Designing a minibinder against a DUF523 domain protein

Our target is a DUF523 domain-containing protein from Ellagibacter.

Target sequence: MRIAVSACLLGETCRYDGRSKPCARVQELVALGHELVPICPEVTGGLPTPRTPCEIVRAPRMKGKKAHTANEHSWTILDASGADRTAAYARGAQAELARAKEAGCELAILKAKSPSCGSGEVYDGTFSGTLVPGWGIAAAAFRDAGIAVIDETADFSRLANG

The site combines strand residues V57, R58, W75, T76 and L78 with loops around A59 to K63, D79 to D84 and D124 to T130. Every structure and every statement about binding here comes from computation, with nothing measured.

We start from this 72-residue minibinder: QEFEDFVEIVRAFAREIQEILASDGDYDEVERRIFDAMDRRVEANEDNDFDIAALYEFMRRRARAKLEAFRQ

The two are predicted to dock like this:
């Protein structure tokens, strides 16, 4: 199987702090016959390494009856000083999705909680360590294109036996 | 539109925090000035469609995070 993988999980030093998060369980998938396609949407979108960390900012809860539950995603990417990185995140997400499609990726294993790669949970925009339901920008793009997304903490047993 | 207004509230507060942190004040003075600025901005936006408690908590968490980084 061809699998798109967050490059930091394969040992690339492309995280915002210049480090990696190598994950042996992910790296061992090669020995099982899978082909890994490394991606880093933030770097591909033109952000440097290292860089200031960012979180996704979404609208707060509205008053009374105006609570929105729409599928529309009003979001921006801000660092703690208010610098806007939205265009870079969007550009990198689209470029890495295009590359993963061209390679024939059927699955993506993306770094948990990342504002680009998180699936199901992301930080809430306050830099306080608070998680909320949500998707990273690239992770959402992969999901919306029909590529399944899991993170490095998932159960890989189905990948081991086919 | 309301999302754009929210983003500008957050960005404007972040800019004011940076100005306060660049001052000669000690931690206690800086902390007081940041939370005073937050309170003013929340009050100025009471008539928006945002849940005021949610706006206050969002801004408070960002302010606290910047203060922790400032203390190092």
């Amino acid at each position: 199987m061809r699998i798109a993988v967050s490059a930091c999980l394969l040992g690339e030093t492309c995280r915002y702090d210049g480090r990696s998060k190598p994950c042996a369980r992910v790296q061992e998938l090669v020995a099982l016959g899978h082909e890994l396609v490394p991606i880093c949407p933030e770097v591909t979108g033109g952000l440097p390494t290292p860089r200031t960390p960012c979180e996704i900012v979404r609208a707060p809860r509205m008053k009374g009856k105006k609570a929105h539950t729409a599928n529309e995603h009003s979001w921006t990417i801000l660092d703690a000083s208010g610098a806007d990185r939205t265009a870079a995140y969007a550009r990198g997400a689209q470029a890495e999705l295009a590359r993963a499609k061209e390679a024939g990726c059927e699955l993506a294993i993306l770094k948990a909680k990342s504002p680009s790669c998180g699936s199901g949970e992301v930080y809430d925009g306050t830099f306080s360590g608070t998680l909320v339901p949500g998707w990273g920008i690239a992770a959402a793009a992969f999901r919306d294109a029909g590529i399944a997304v899991i993170d490095e903490t998932a159960d890989f047993s189905r990948l081991a036996n086919g | 539109q309301e999302f754009e207004d929210f983003v500008e509230i957050v960005r404007a507060f972040a800019r004011e925090i940076q100005e306060i942190l660049a001052s000669d004040g000690d931690y206690d003075e800086v902390e007081r000035r940041i939370f005073d600025a937050m309170d003013r901005r929340v009050e100025a936006n009471e008539d928006n469609d945002f849940d005021i408690a949610a706006l206050y908590e969002f801004m408070r968490r960002r302010a606290r995070a910047k203060l922790e980084a400032f203390r190092q």

The binder's first helix lays F3, F6 and V7 against the strands and the start of the adjoining loop, and reaches toward target S81 with R11, A14 and Q18. A binder loop, E46 to D51, runs along target P60 to K63. The third helix presents F58, R61, R62 and A65 to the loop around target T126. Mutations always refer to the binder, and each candidate is compared with the parent sequence, meaning the best design so far.

We begin with I52M/R62Y, and predicted affinity is much lower. Binder R62, on the third helix, hydrogen-bonds to the backbone of target D79, A80 and G125, bridging separate loops. Tyrosine still lies against T126 and F127 but makes none of those bonds. M52 also gives up isoleucine's contact with target K63, so either mutation may contribute.

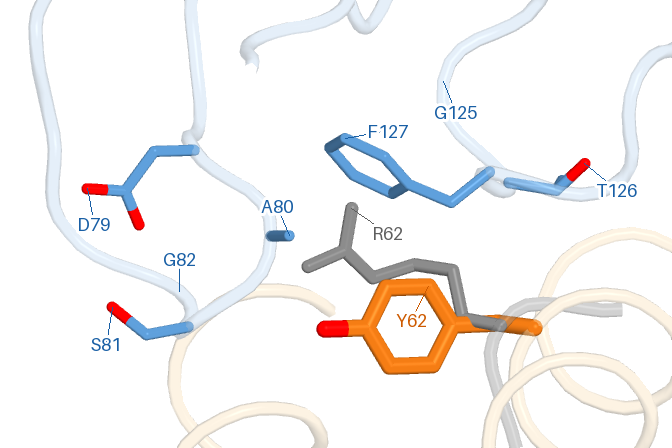
R62Y near target D79, A80, G125, T126 and F127, with the old side chain gray, the new one orange and target residues blue. The close-ups each come from a single predicted structure, whose polar contacts are dashed; the description keeps to bonds found in a majority of the models.

The candidate E2D/E46Y is predicted to bind more weakly. In the first helix, E2 only grazes target M62 and K66, whereas aspartate packs on M62 and forms a salt bridge with K66. Loop position 46 keeps its backbone bond to target K63. Elsewhere, binder F6 slips off R58 and A59, and I52 off K63, which may outweigh the new charge pair.

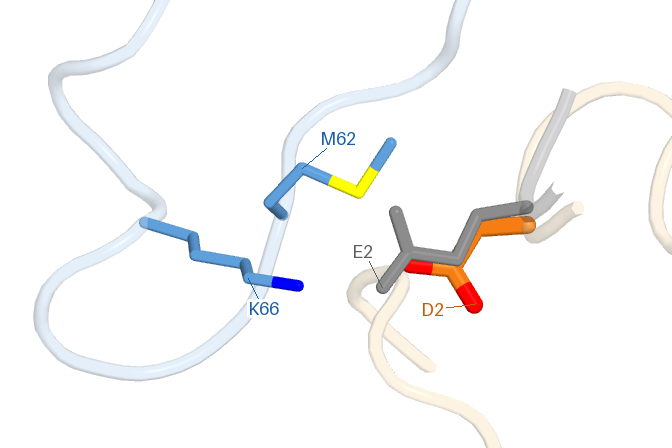
E2D with target M62 and K66.

F6H/R11K is strongly disfavored by the calculation, which cannot place the binder with confidence. In the parent sequence, F6 covers target V57 through P60, while R11 rests on L78 and bonds to the backbone of G82. Histidine is more polar than phenylalanine and lysine has fewer hydrogen-bond donors than arginine, so both holds on the first helix may weaken.

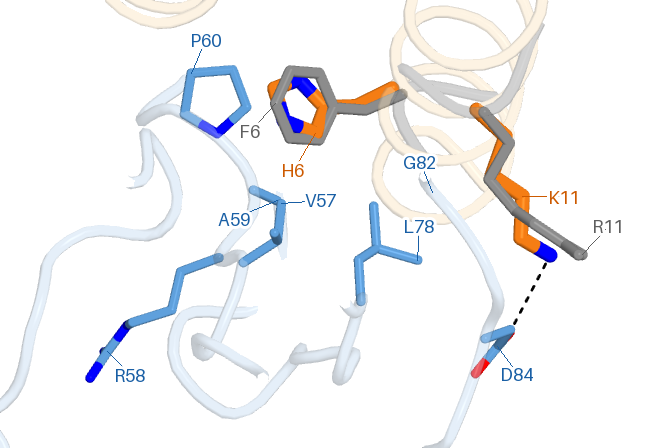
F6H and R11K with target V57 to P60, L78, G82 and D84.

With F50D/A65L, predicted affinity falls sharply and no reliable complex emerges. Binder F50 reaches from the loop onto target P60 and M62, a nonpolar surface ill suited to aspartate. A65 sits against target F127, where leucine might be too bulky. We cannot separate the two effects.

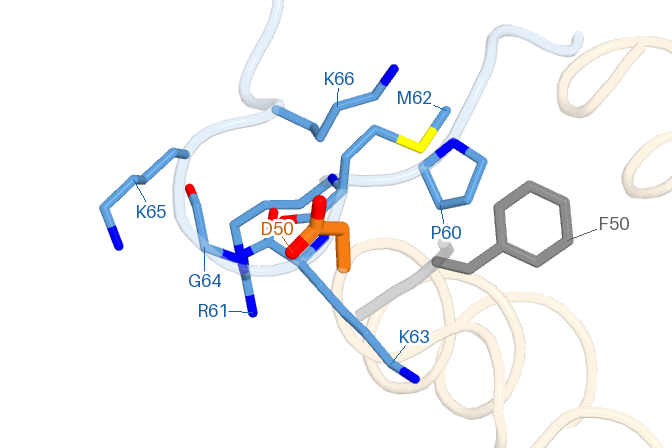
F50D, laid onto the parent's pose, with target P60 to K66.

Next, D49E/R62M is predicted to be deleterious. Loop position 49 keeps its backbone pairing with target K63. Methionine at 62 touches T126 but loses F127, and its uncharged side chain cannot donate arginine's hydrogen bonds. That is a plausible cause, although binder F6 and A14 also lose some packing.

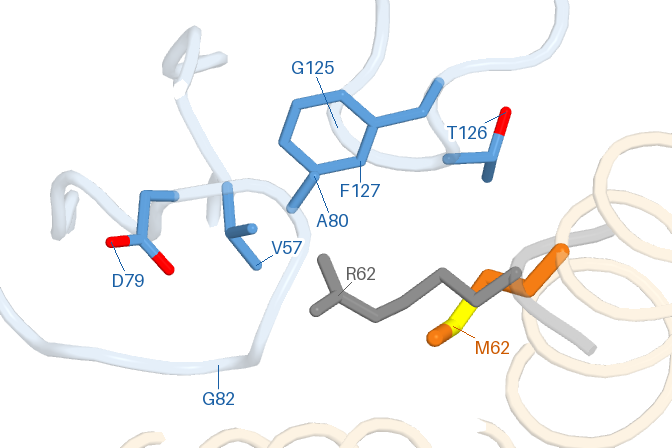
R62M with target V57, D79, A80, G82 and G125 to F127.

For F6Y/Q18V, predicted affinity is higher. Both positions are on the first helix. Tyrosine retains only P60 from the target stretch that phenylalanine covered, and valine packs on S81 as glutamine did, so the local contacts do not explain the gain. Farther away, binder E2 settles on target M62, and binder R61 gains a hydrogen bond to S128 and packing on T130. A small shift of the whole binder may be responsible. This becomes the parent sequence, carrying Y6 and V18 forward.

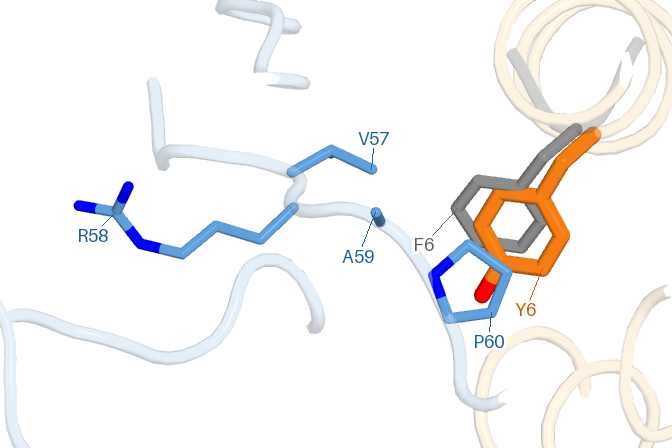
F6Y with target V57, R58, A59 and P60.

The calculation heavily disfavors E2K/F3A/D51Q and finds no dependable binding arrangement. Binder F3 spreads over target R58, A59 and S74 to T76, an area alanine cannot cover. E2, which lies on target M62, reverses its charge near target K66. D51 lies along target R61, and glutamine removes the complementary negative charge. Any of these could matter.

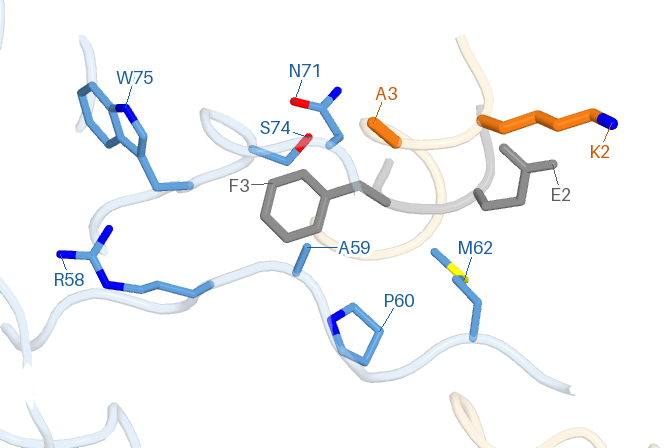
F3A and E2K, laid onto the parent's pose, with target R58 to P60, M62, N71, S74 and W75.

D49E/R62M, now made on the new parent sequence, is predicted to bind much more weakly. Again position 49 keeps its backbone pairing, while methionine holds only T126 and loses the bonds to the target backbone. Neighboring binder R61 also loses its hydrogen bonds to S128 and T130, suggesting that the third helix loosens beyond the mutated position.

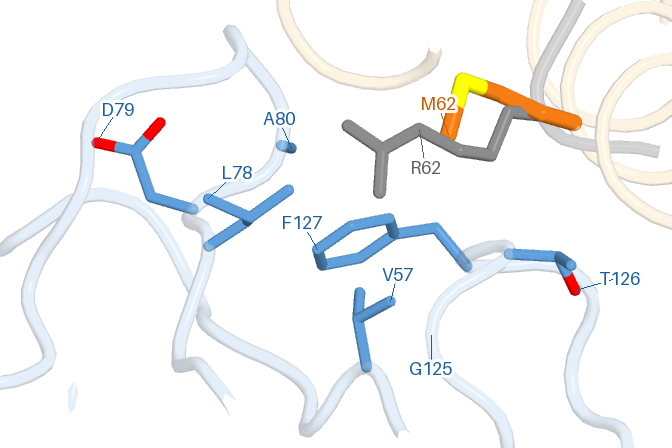
R62M with target V57, L78 to A80 and G125 to F127.

V18L/R62Y/K66F is predicted to be highly deleterious, with the binder's position left uncertain. Leucine enlarges the side chain resting on target S81, and phenylalanine replaces a third-helix lysine that only brushed A80 and S81. Tyrosine again removes R62's hydrogen-bonding group. Crowding and lost polar bonds are both possible explanations.

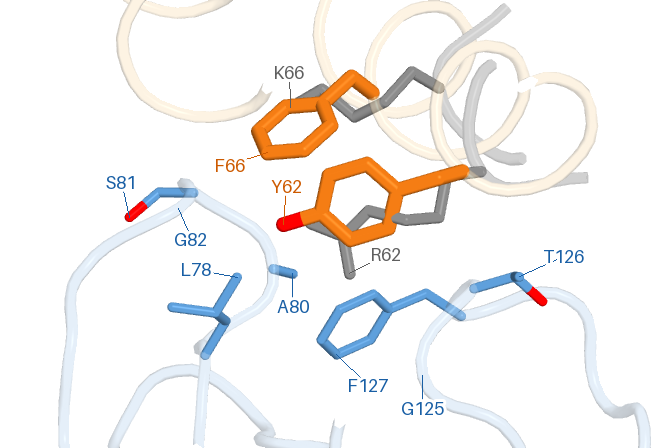
R62Y and K66F with target L78, A80 to G82 and G125 to F127.

Predicted affinity is also far lower for V18I/R62L. Isoleucine keeps valine's contact with target S81. Leucine at 62, however, makes no backbone bonds and hardly reaches T126 or F127, and binder A65 comes off F127 too. We can infer that a short hydrophobic side chain is a poor substitute for arginine between these loops.

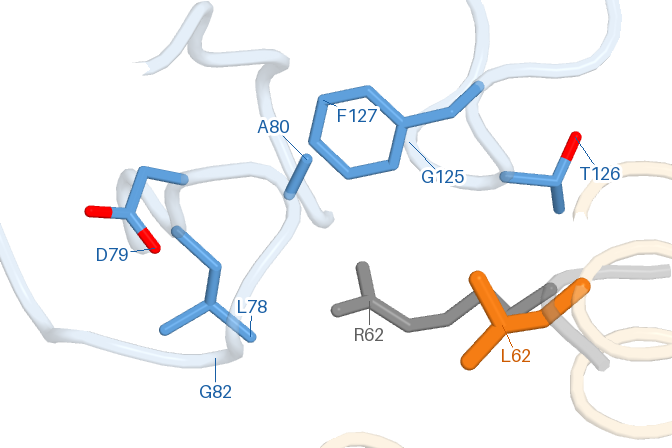
R62L with target L78 to A80, G82 and G125 to F127.

F3L/V10F/R62K is strongly disfavored by the calculation, and no trustworthy model of the complex results. Leucine offers less surface to the target strands than F3, while phenylalanine adds bulk where V10 just skimmed target L78. Lysine preserves the charge at 62 but lacks arginine's broad, flat array of donors. Charge alone may be insufficient, though the other mutations prevent a firm conclusion.

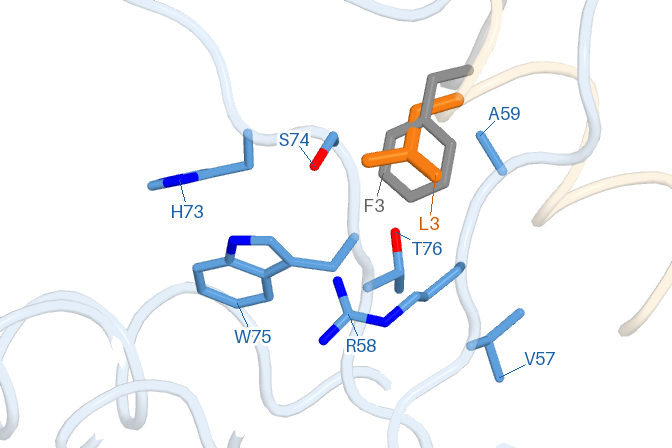
F3L with target V57 to A59 and H73 to T76.

Y6E/F58H/A65S gives much lower predicted affinity, again without a well-defined placement. In the parent sequence, Y6 packs on target P60, F58 on V57, G125 and T126, and A65 on F127. Each mutation puts a more polar side chain at a packing contact, which probably makes it costlier to exclude water.

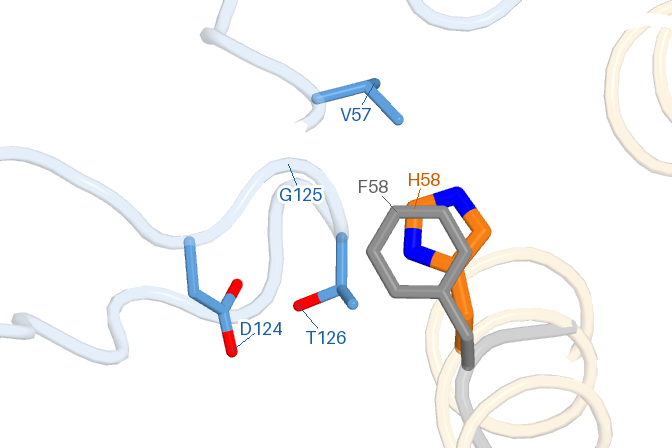
F58H, laid onto the parent's pose, with target V57 and D124 to T126.

The candidate I52Q/F58S is predicted to bind far more weakly. Position 52, on the third helix, is only marginally in touch with target K63 before and after. Serine at 58 loses V57 and G125 and scarcely meets T126, and binder R61 loses its bonds to S128 and T130. Y6 gains packing on target V57 to A59, but that apparently cannot make up for the missing ring.

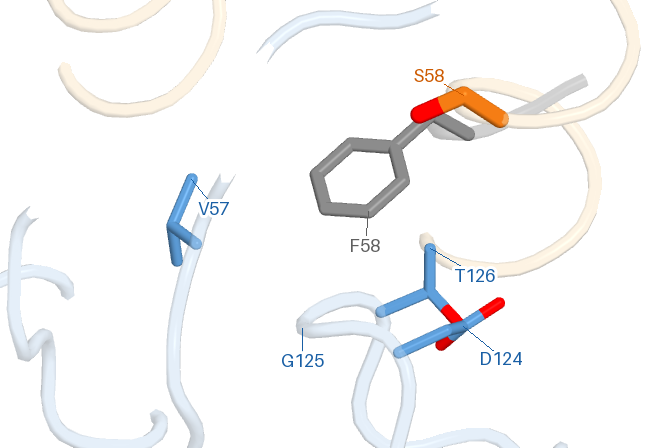
F58S with target V57 and D124 to T126.

V7G/R11D/F58Y is predicted to be severely deleterious, and the modelled complex is unreliable. Glycine removes the side chain that touched target T76 and tends to destabilize helices. Aspartate cannot donate R11's bond to G82, and it brings negative charge near target D84. Tyrosine adds a hydroxyl to the ring packed between V57 and T126, but its own effect is unknown.

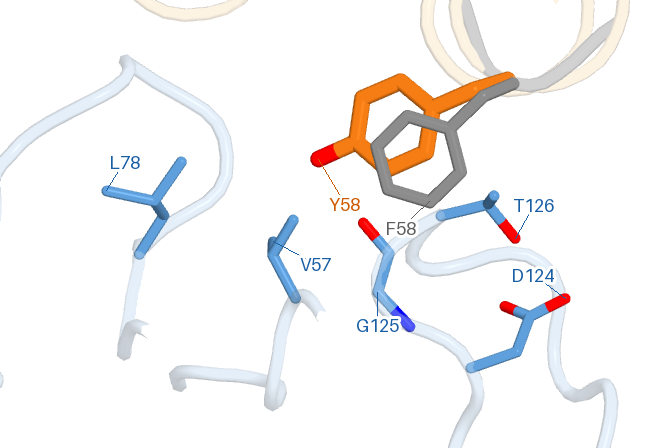
F58Y, laid onto the parent's pose, with target V57, L78 and D124 to T126.

With F3M/R62D, predicted affinity drops steeply, and the binder finds no convincing position. Flexible methionine replaces the flat ring lying on target A59 and W75. Aspartate at 62 is short and negative, so it would likely repel the backbone oxygens to which arginine presumably donates its bonds.

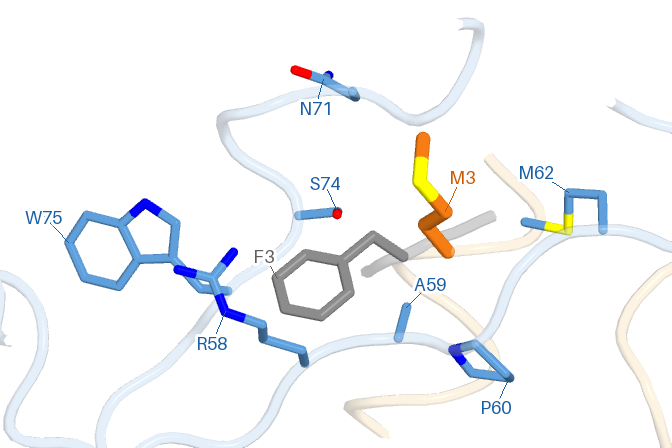
F3M with target R58 to P60, M62, N71, S74 and W75.

The calculation strongly disfavors F3Y/D47E/D49N. Tyrosine stays on target A59, S74 and W75, and adds hydrogen bonds to the backbone of V57, W75 and T76 and to the T76 side chain, while giving up packing on R58 and T76. In the loop, E47 loses a faint contact with target K63, N49 adds contacts with it, and D51 no longer packs on target R61. These changes do not readily explain so large a loss, though burying a hydroxyl can cost more than its bonds repay.

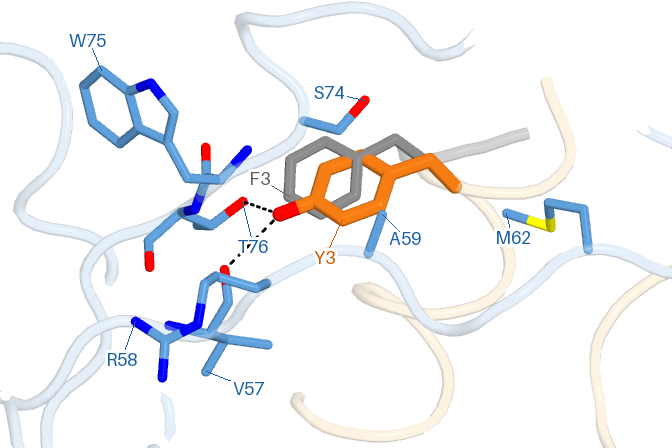
F3Y with target V57 to A59, M62 and S74 to T76.

N48A/D49E/A54Q is predicted to bind more tightly. Alanine at 48 preserves the backbone bond to target K63. Glutamate at 49 keeps its own pairing with K63 and now reaches target K66, packing against it and forming a salt bridge. On the third helix, A54 had no steady contact, whereas glutamine packs on target P60 and R61 and bonds to the backbone of the latter. Binder F3 also gains P60. The longer side chains plausibly extend the hold on this loop, but no single mutation can be credited, and D49E made no such bridge when paired with R62M. All three are carried forward.

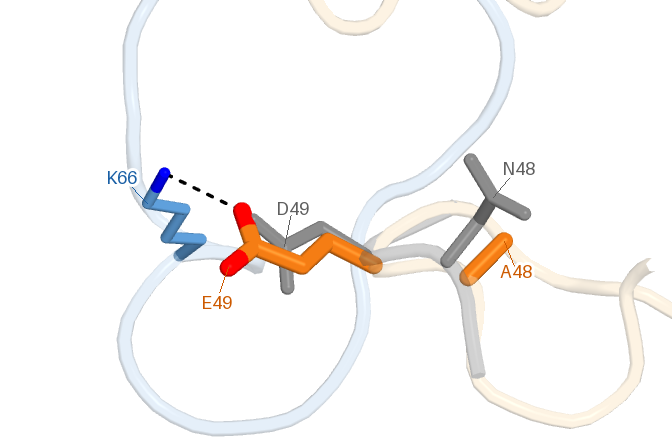
D49E and N48A with target K66.

The best design overall is therefore F6Y/Q18V/N48A/D49E/A54Q, which is favored over the starting design and has a confidently predicted interface.

Final sequence: QEFEDYVEIVRAFAREIVEILASDGDYDEVERRIFDAMDRRVEANEDAEFDIAQLYEFMRRRARAKLEAFRQ

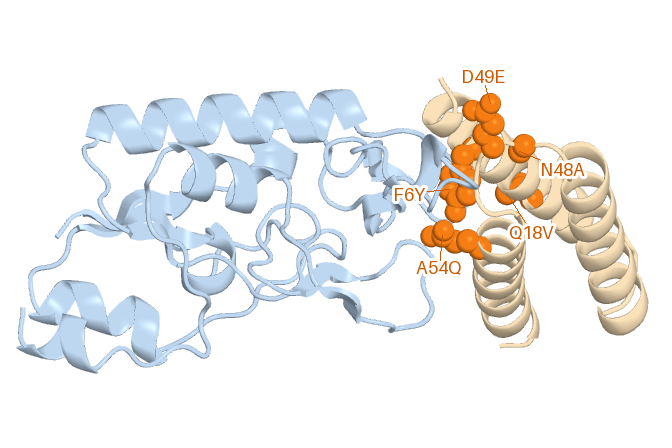
The final complex, with the target pale blue, the binder pale orange and side chains that differ from the start as orange spheres.

So what does this target want from a binder? Since mutations always came in groups, the answers are inferences. On the first helix, the predictions favor phenylalanine at 3 over the strands, tyrosine at 6 on target P60, and arginine at 11 reaching target L78 and G82, with small side chains at 7, 14 and 18. On the third helix, they favor phenylalanine at 58 between target V57 and T126, arginine at 61 pairing with target D124, and alanine at 65 against F127. The most consistent preference is for arginine at 62, bonding to the backbone of separate target loops: every candidate that replaced it has lower predicted affinity.

Along the target loop from P60 to K63, the predictions favor continued backbone pairing, a ring at binder position 50, glutamine at 54, and acidic side chains at 49 and 51 to meet target K66 and R61. They argue against replacing R62, against shrinking F3 or F58 or making them more polar, and against assuming that an extra hydrogen bond or salt bridge will by itself improve a design.